A single methionine on the target takes contacts from five different side chains of the starting binder, which makes it the natural place to begin reading this site. The target is a Tail E family protein from Zymomonas mobilis, and the binder is a small helical protein of 88 residues. Structures and binding effects alike are computed here, with a model judging each interface, and nothing is measured.

Target sequence: MENENTIAPDQSQNATVNAVTPAADVVASPVIDASANNTIKLGYALMRGEQEIKNIELRKPVTGDLRGLSVTQLLNTDVDQMCKFLPRITTPALMPSEIEKLPVGDFLSLAMKSLGFFTESQSQTA
Starting binder, the first template: SWARELVTMFQNMFSMVEKALDKHPEELTKGDLETIDEFLDEFADGLSELAEEYKKEEDADEEMLEEIAEAKKRQKKVKKRVDKALAQ

The predicted pose of the binder on its target:
């Protein structure tokens, strides 16, 4: 049995440890180059109770996000199709009832960003 | 064709921006206009890329190229309206 008495925290061992990590919450926002391109700032915040939502992140859709949708109607900016599409690709996920009540400017920003993803695949193998 | 679908999408977006400026100007904040303005620049790039890619096709239709050029002209007109609205 070695010097198990050293487990009784060595008194020469000071508590300098807590001076090392007061970086309370390193709120990293390191996704400036990617997240900034895919984030829409609402002109009028959405309210969910007391929560204020000003920023909506959109991601590039995959084929499964288009299930049950009419791509032609979506490209024509059909509101019913947009109400089904946007919830699938937004963070926080927007509700259809919220989309229907969006101010026109906010709806346009979301529509332009979301449908803009379809233009990124114009060349098959760039 | 895909090119026609994309041109239609761009034209619809331009029409919606113009309608908003005409009928709902009070619902367009300065931030909304700035965001729309950025997307209009991206759409100008998208239209230019579409034109370049379409020209590479062996049977590229000149009517389609004219439609793309018309969409590019309309983008510039809409952008001027948005820029004017931003300046007040």
């Amino acid at each position: 049995m070695e010097n198990e008495n050293t487990i009784a925290p060595d008194q020469s061992q000071n508590a300098t440890v807590n001076a090392v990590t007061p970086a309370a919450d390193v709120v990293a926002s390191p996704v400036i180059d990617a997240s900034a391109n895919n984030t829409i700032k609402l002109g009028y915040a959405l309210m969910r109770g007391e929560q204020e939502i000003k920023n909506i992140e959109l991601r590039k859709p995959v084929t499964g996000d288009l299930r049950g949708l009419s791509v032609t109607q979506l490209l024509n900016t059909d509101v019913d199709q947009m109400c089904k599409f946007l919830p699938r690709i937004t963070t926080p996920a927007l509700m259809p009832s919220e989309i229907e009540k969006l101010p026109v400017g906010d709806f346009l920003s979301l529509a332009m960003k979301s449908l803009g993803f379809f233009t990124e695949s114009q060349s098959q193998t760039a | 064709s895909w090119a026609r679908e994309l041109v239609t999408m761009f034209q619809n977006m331009f029409s919606m921006v113009e309608k908003a400026l005409d009928k709902h100007p009070e619902e367009l904040t300065k931030g909304d206009l700035e965001t729309i303005d950025e997307f209009l620049d991206e759409f100008a790039d998208g239209l230019s890329e579409l034109a370049e890619e379409y020209k590479k096709e062996e049977d590229a239709d000149e009517e389609m190229l004219e439609e793309i050029a018309e969409a590019k002209k309309r983008q510039k007109k809409v952008k001027k309206r948005v820029d004017k609205a931003l300046a007040q």

The methionine is the target's Met112. In the starting model the binder's first helix reaches it through Met13, and its second helix through Ile36, Phe39, Leu40 and Phe43. Around it lies a mostly greasy surface: the target's Leu75, Phe107, Leu108, Leu115 and Phe118. The rim is more polar, with the target's Asn76, Asp106 and Lys113 and the exposed backbone near Val104. The binder's Trp2, Met9 and Met16 cover the greasy part from helix 1, while the loop between the helices runs past Val104 and Tyr44. Each variant below is compared with the template, the best design so far. A substitution enters the template only if it is predicted to improve binding; otherwise the next variant starts from the same template.

The first variant changes the loop, Glu27 to Arg. In the template, the side chain of Glu27 hydrogen-bonds to the backbone of the target's Val104. The variant underperforms in silico. Arg27 only grazes the target's Gly105, and the hydrogen bond is gone, which probably accounts for some of the predicted loss.

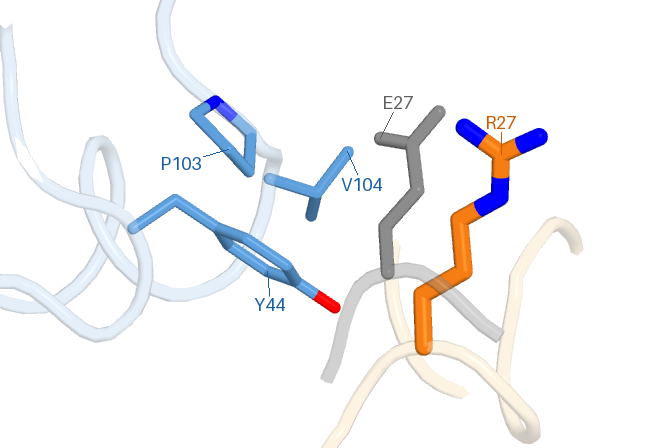
Glu27 to Arg beside the target's Tyr44, Pro103 and Val104, with the old side chain gray, the new one orange and the target residues blue. Dashes in these pictures mark polar contacts in a single prediction; the text counts only contacts that most of the models share.

The same loop position next takes an aromatic residue, Glu27 to Phe, again replacing the side chain that hydrogen-bonds to the backbone of Val104. The predicted loss is large. The model does not settle on a position for Phe27, whose side chain has no group able to replace that hydrogen bond.

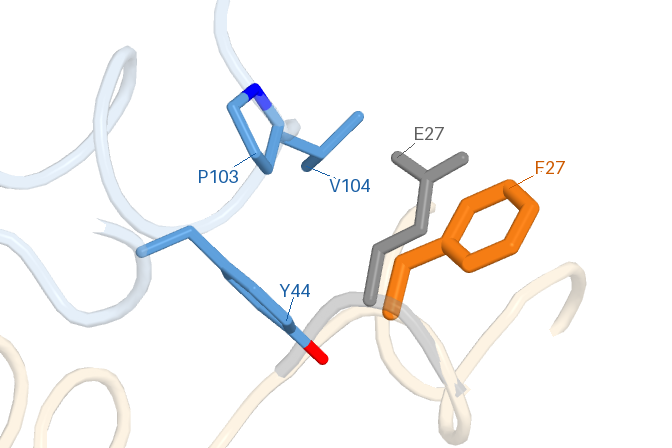
Glu27 to Phe laid onto the earlier design's pose, with the target's Tyr44, Pro103 and Val104.

Glu27 to Gly removes the side chain altogether, and with it the means of reaching the Val104 backbone as before. This variant is predicted to bind more weakly than the template. A hydrogen bond does form between the backbones of Gly27 and the target's Gly105, but it seems not to make up for the missing side chain.

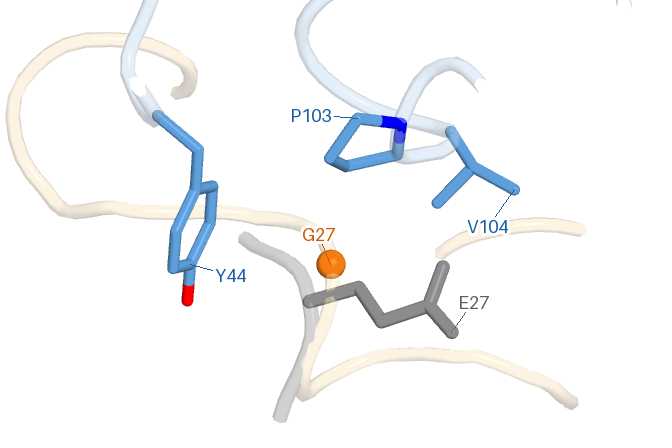
Glu27 to Gly, with the target's Tyr44, Pro103 and Val104.

On helix 1, Asn12 hydrogen-bonds to the target's Asn76, one polar residue meeting another. The substitution is Asn12 to Ile, similar in bulk but purely greasy. In silico, the variant falls far below the template. Ile12 has no confidently modelled position, and it cannot hydrogen-bond through its side chain, a likely cost beside Asn76.

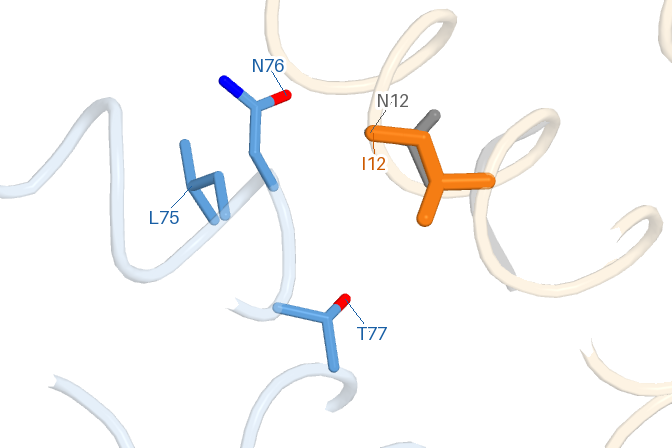
Asn12 to Ile, with the target's Leu75, Asn76 and Thr77.

Helix 2 supplies the next position, where Thr35 makes only slight contact with the target's Ile40 and Ser109. Thr35 to Asn keeps the residue polar and lengthens it a little. The variant outperforms the template in silico, and Asn35 is carried forward. It now hydrogen-bonds to Ser109, a plausible source of the predicted gain.

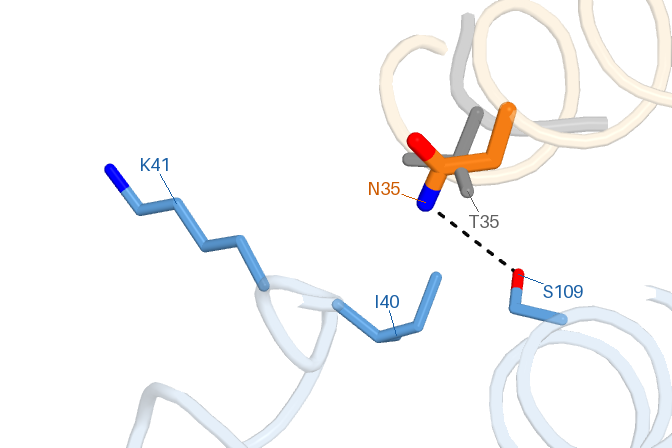
Thr35 to Asn, with the target's Ile40, Lys41 and Ser109.

Asp32, also on helix 2, packs against the target's Gly105 while its negative charge sits close to another, that of the target's Asp106. Asp32 to Gly removes both the side chain and the like-charge pairing. The variant is predicted to bind much more weakly. Gly32 makes only slight contact with Ser109, and Trp2 loses its contact with Phe118, although Glu27 regains its hydrogen bond to the Val104 backbone. Losing the side chain's packing may matter more than relieving the charge.

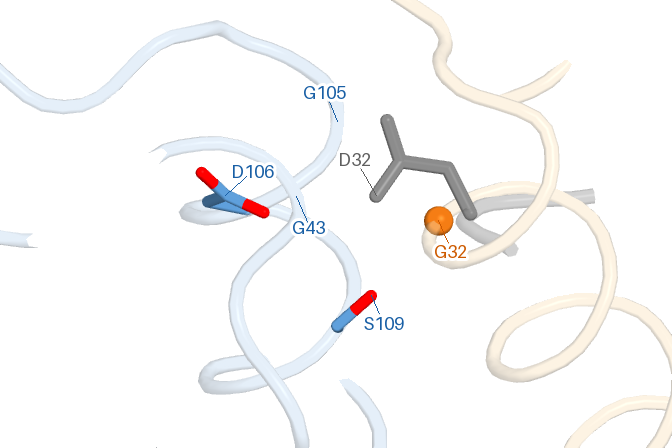
Asp32 to Gly, with the target's Gly43, Gly105, Asp106 and Ser109.

Leu50 lies further along helix 2 and has no steady contact with the target. The substitution is Leu50 to Ala, which trims a greasy side chain to a stub. A large predicted loss follows. Ala50 makes no steady contact either, and the only listed change is at a distance, where Trp2 no longer packs against Phe118. The contacts at this position do not explain the result; Leu50 may instead support the binder's own packing.

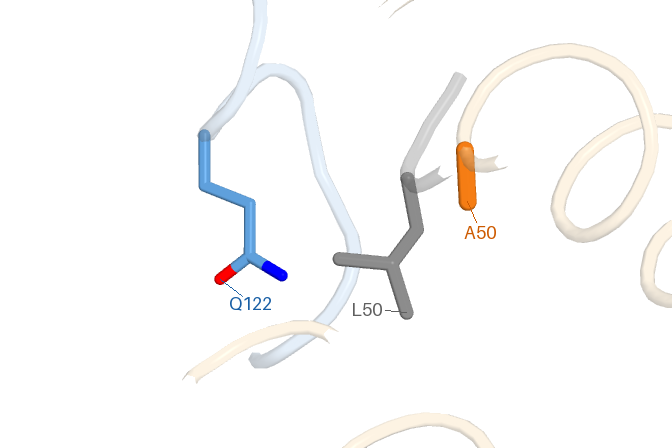
Leu50 to Ala, with the target's Gln122.

Ala20, near the end of helix 1, lightly touches the target's Val104 and Leu108. Ala20 to Tyr puts a large aromatic side chain there. In silico, the variant underperforms by a wide margin. Tyr20 does pack against Val104, but Met16 loses its contact with Phe107, so the added bulk may be disturbing its neighbors.

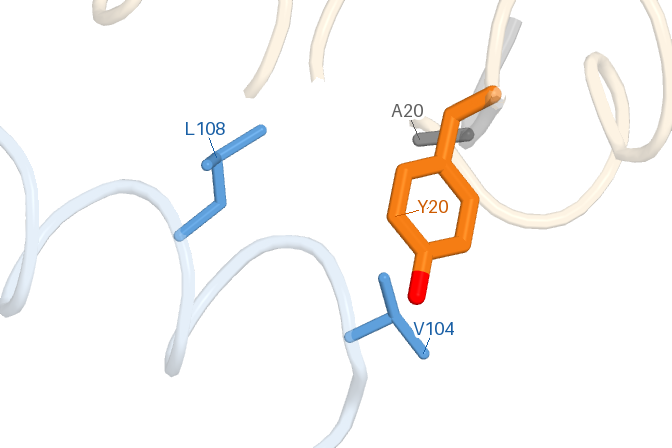
Ala20 to Tyr, with the target's Val104 and Leu108.

Asp32 is changed again, this time to Lys. The template's Asp packs on Gly105 with its charge near that of Asp106, so Asp32 to Lys turns a like-charge pair into an opposite one. Even so, the variant is predicted to bind far more weakly. Lys32 packs on Gly105 and Asp106 and forms the expected salt bridge with Asp106, and Glu27 regains its hydrogen bond to the Val104 backbone. Nothing in these contacts explains the loss.

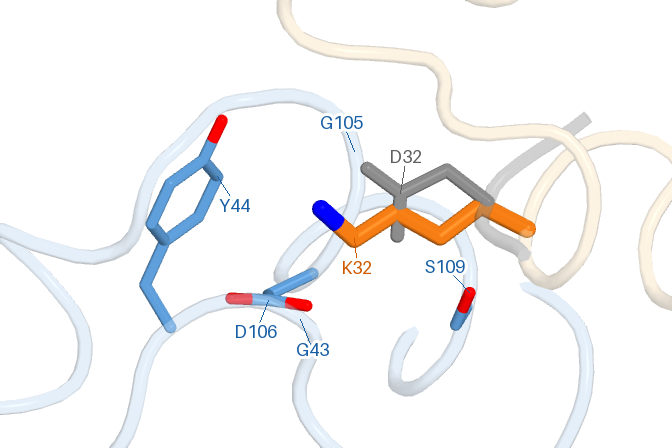
Asp32 to Lys, with the target's Gly43, Tyr44, Gly105, Asp106 and Ser109.

Back in the loop, Glu27 in the current template only brushes Val104 and Gly105. The substitution is Glu27 to Trp, the largest side chain available. The variant is predicted to bind much more weakly. As with Phe, the model gives the new side chain no confident position, which suggests that this spot offers a large aromatic group no good place to rest.

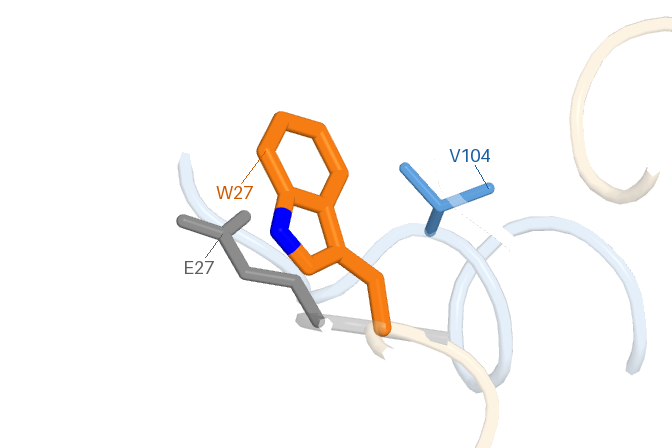
Glu27 to Trp, with the target's Val104.

Leu50 to Thr revisits the position that has no steady contact with the target, now with a small polar side chain. This variant underperforms in silico. Thr50 gains a hydrogen bond to the target's Gln122, while Trp2 again loses Phe118. The new bond evidently does not compensate, and a greasy residue may be needed here for the binder's own structure.

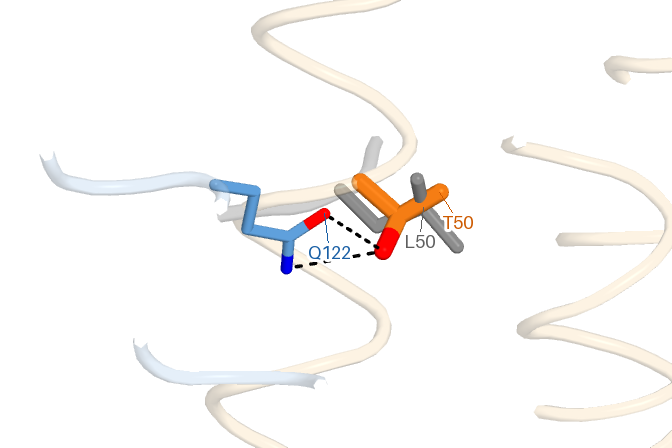
Leu50 to Thr, with the target's Gln122.

Phe39 stands at the center of helix 2's contact surface, packing on the target's Ile40, Ser109, Met112 and Lys113. Phe39 to Ile keeps the position greasy but exchanges a flat ring for a smaller, branched side chain. A large predicted gain results, and Ile39 joins Asn35 in the template. Ile39 still packs on Ser109, Met112 and Lys113. It gives up Ile40, which Asn35 now covers while also hydrogen-bonding to the backbone of Lys41. The smaller side chain may leave Asn35 room to do this.

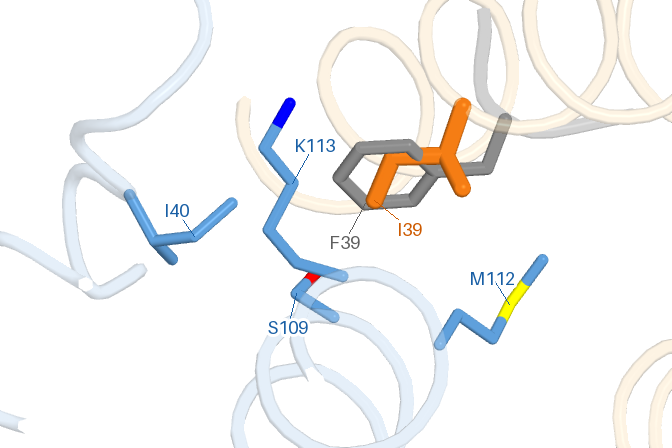
Phe39 to Ile, with the target's Ile40, Ser109, Met112 and Lys113.

Asn35 now packs on Ile40 and Ser109 and holds the Lys41 backbone by a hydrogen bond. Asn35 to Phe tests a large greasy side chain in its place. The predicted loss is large. Phe35 still packs on Ile40 and Ser109 but cannot make the hydrogen bond, and Trp2 comes away from Leu75 and Phe118. Lost polarity at position 35 is a likely part of the cost.

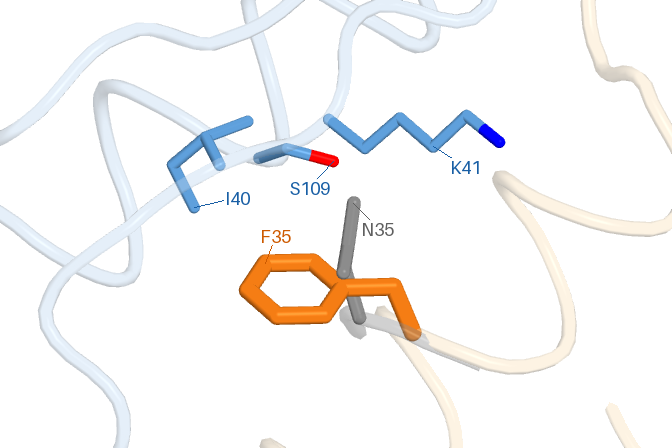
Asn35 to Phe, with the target's Ile40, Lys41 and Ser109.

In this template Glu27 packs on Val104. Glu27 to Gln removes the negative charge while leaving size and polarity nearly the same. The variant performs on a par with the template in silico, so Glu27 is kept. Gln27 also packs on Val104, which suggests that the charge itself counts for little here.

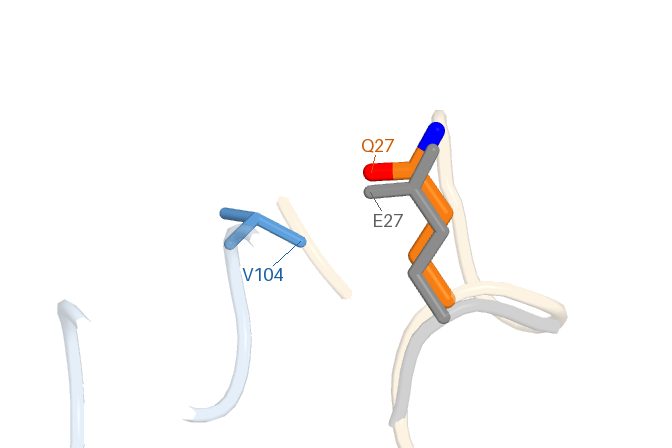
Glu27 to Gln, with the target's Val104.

Met9, on helix 1, packs on the target's Leu75 and Leu115. Met9 to Val shortens this greasy side chain and branches it. The variant is predicted to bind far more weakly. Val9 keeps Leu75 but exchanges Leu115 for Thr119, while Trp2 loses Leu75 and Phe118 and Met16 loses Phe107. The shorter side chain probably fills the greasy surface less well.

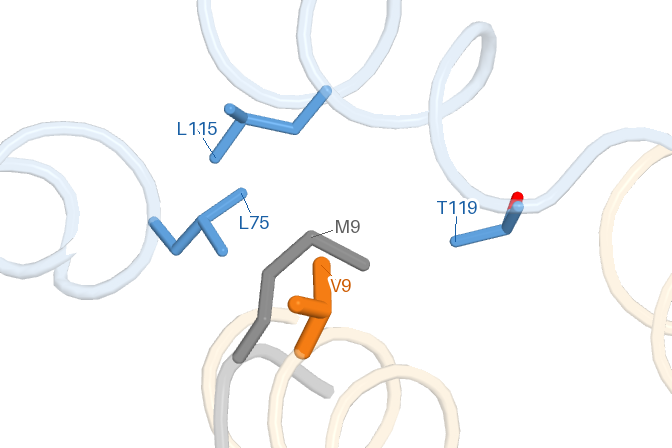
Met9 to Val, with the target's Leu75, Leu115 and Thr119.

Phe43, on helix 2, packs on Met112. Phe43 to Leu keeps it greasy but gives up the aromatic ring. In silico, this variant underperforms the template. Leu43 touches Met112 and Gly116 only lightly, and contacts made by Trp2 and Glu27 are lost elsewhere. The smaller side chain seems to cover Met112 less fully.

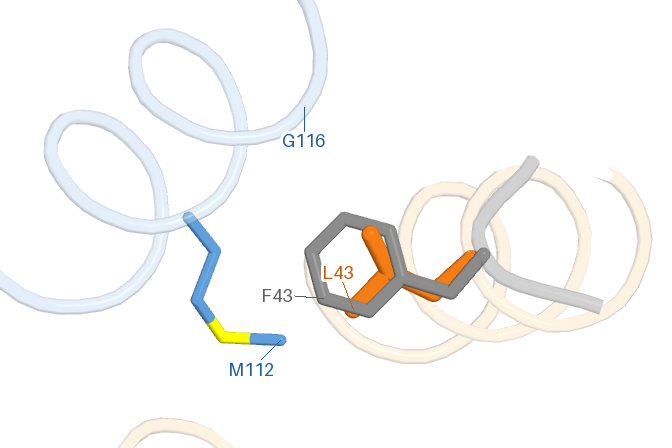
Phe43 to Leu, with the target's Met112 and Gly116.

Near the start of helix 1, Glu5 lightly touches the target's Thr72 and Leu75. Glu5 to Phe offers an aromatic ring to that greasy leucine. The variant is predicted to bind more weakly. Phe5 does pack on Leu75 as its chemistry would suggest, but Glu27 loses Val104, and the local contact gives no reason for the loss.

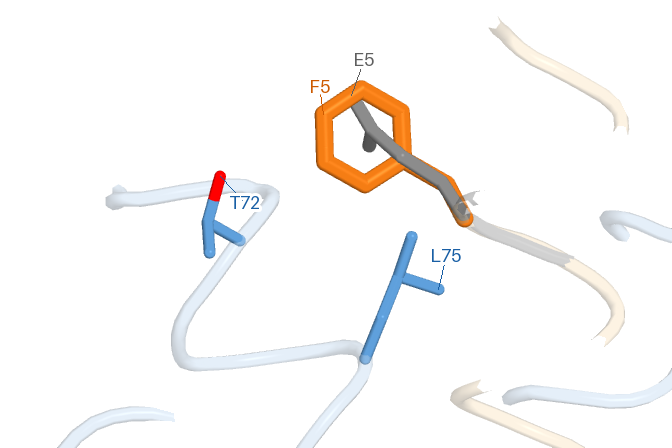
Glu5 to Phe, with the target's Thr72 and Leu75.

Asn12 still hydrogen-bonds to Asn76 in the template. The substitution is Asn12 to Phe, a large aromatic in place of a polar side chain. A predicted loss follows, plain but smaller than that seen with Ile. Phe12 packs on Asn76 and Thr77, yet it cannot replace the hydrogen bond, which again looks like the likely cost.

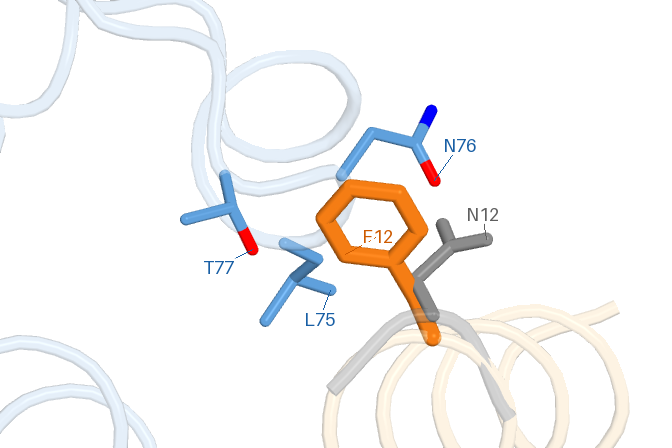
Asn12 to Phe, with the target's Leu75, Asn76 and Thr77.

Met13, on helix 1, packs on Met112 and Leu115. Met13 to Leu keeps the side chain greasy and of similar size, but makes it branched and less flexible. This variant is predicted to bind more tightly, and Leu13 enters the template. It packs on the same two residues, so the contacts do not show where the gain arises; a stiffer side chain may simply lose less freedom on binding.

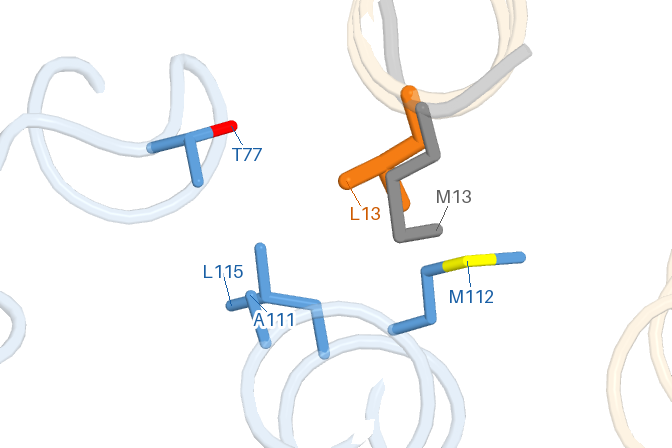
Met13 to Leu, with the target's Thr77, Ala111, Met112 and Leu115.

The best design overall is therefore the one carrying Asn35, Ile39 and Leu13, and it is predicted to bind far more tightly than the starting binder.

Final binder: SWARELVTMFQNLFSMVEKALDKHPEELTKGDLENIDEILDEFADGLSELAEEYKKEEDADEEMLEEIAEAKKRQKKVKKRVDKALAQ

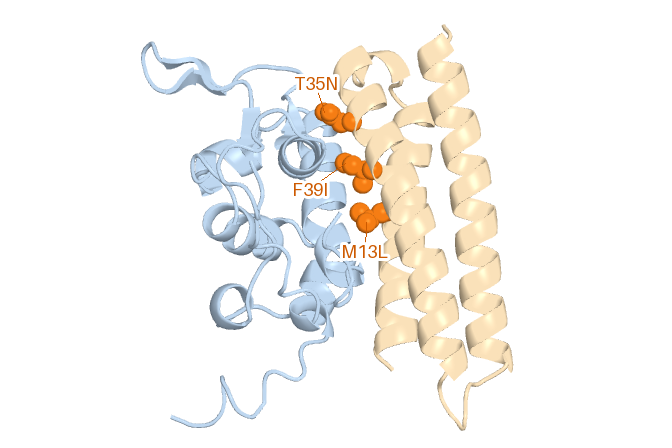
The whole final complex, with the target pale blue, the binder pale orange and the side chains that differ from the start shown as orange spheres.

What the predictions favor is a greasy center with a few well-placed polar contacts at its rim. Around Met112, the binder does best with Leu13, Ile39 and Phe43. All three are greasy, but their shapes are not interchangeable: Ile beats Phe at position 39, while Phe beats Leu at position 43. Met9 suits the surface of Leu75 and Leu115 better than the shorter Val. Trp2, Met16, Ile36 and Leu40 also pack on the greasy surface in the final model, though no substitution tests them.

At the rim, position 12 favors Asn, which reaches Asn76 and Thr77, over either greasy replacement. Position 35 also favors Asn, which holds the Lys41 backbone in the final model, over Thr and Phe. Position 27 accepts Glu or Gln, but not Arg, Gly, Phe or Trp. Asp32 is best left alone, even though it sits near the target's Asp106: both Gly and Lys are predicted to be much worse, and the salt bridge formed by Lys does not rescue it. Leu50 also deserves to stay, despite having no steady contact with the target in the templates where it is tested.

The clearest thing to avoid is adding large aromatic side chains around the edge. Every one tried, at positions 5, 12, 20, 27 and 35, is predicted to weaken binding, even where it gains a contact. A new contact, then, is not by itself evidence of a better design.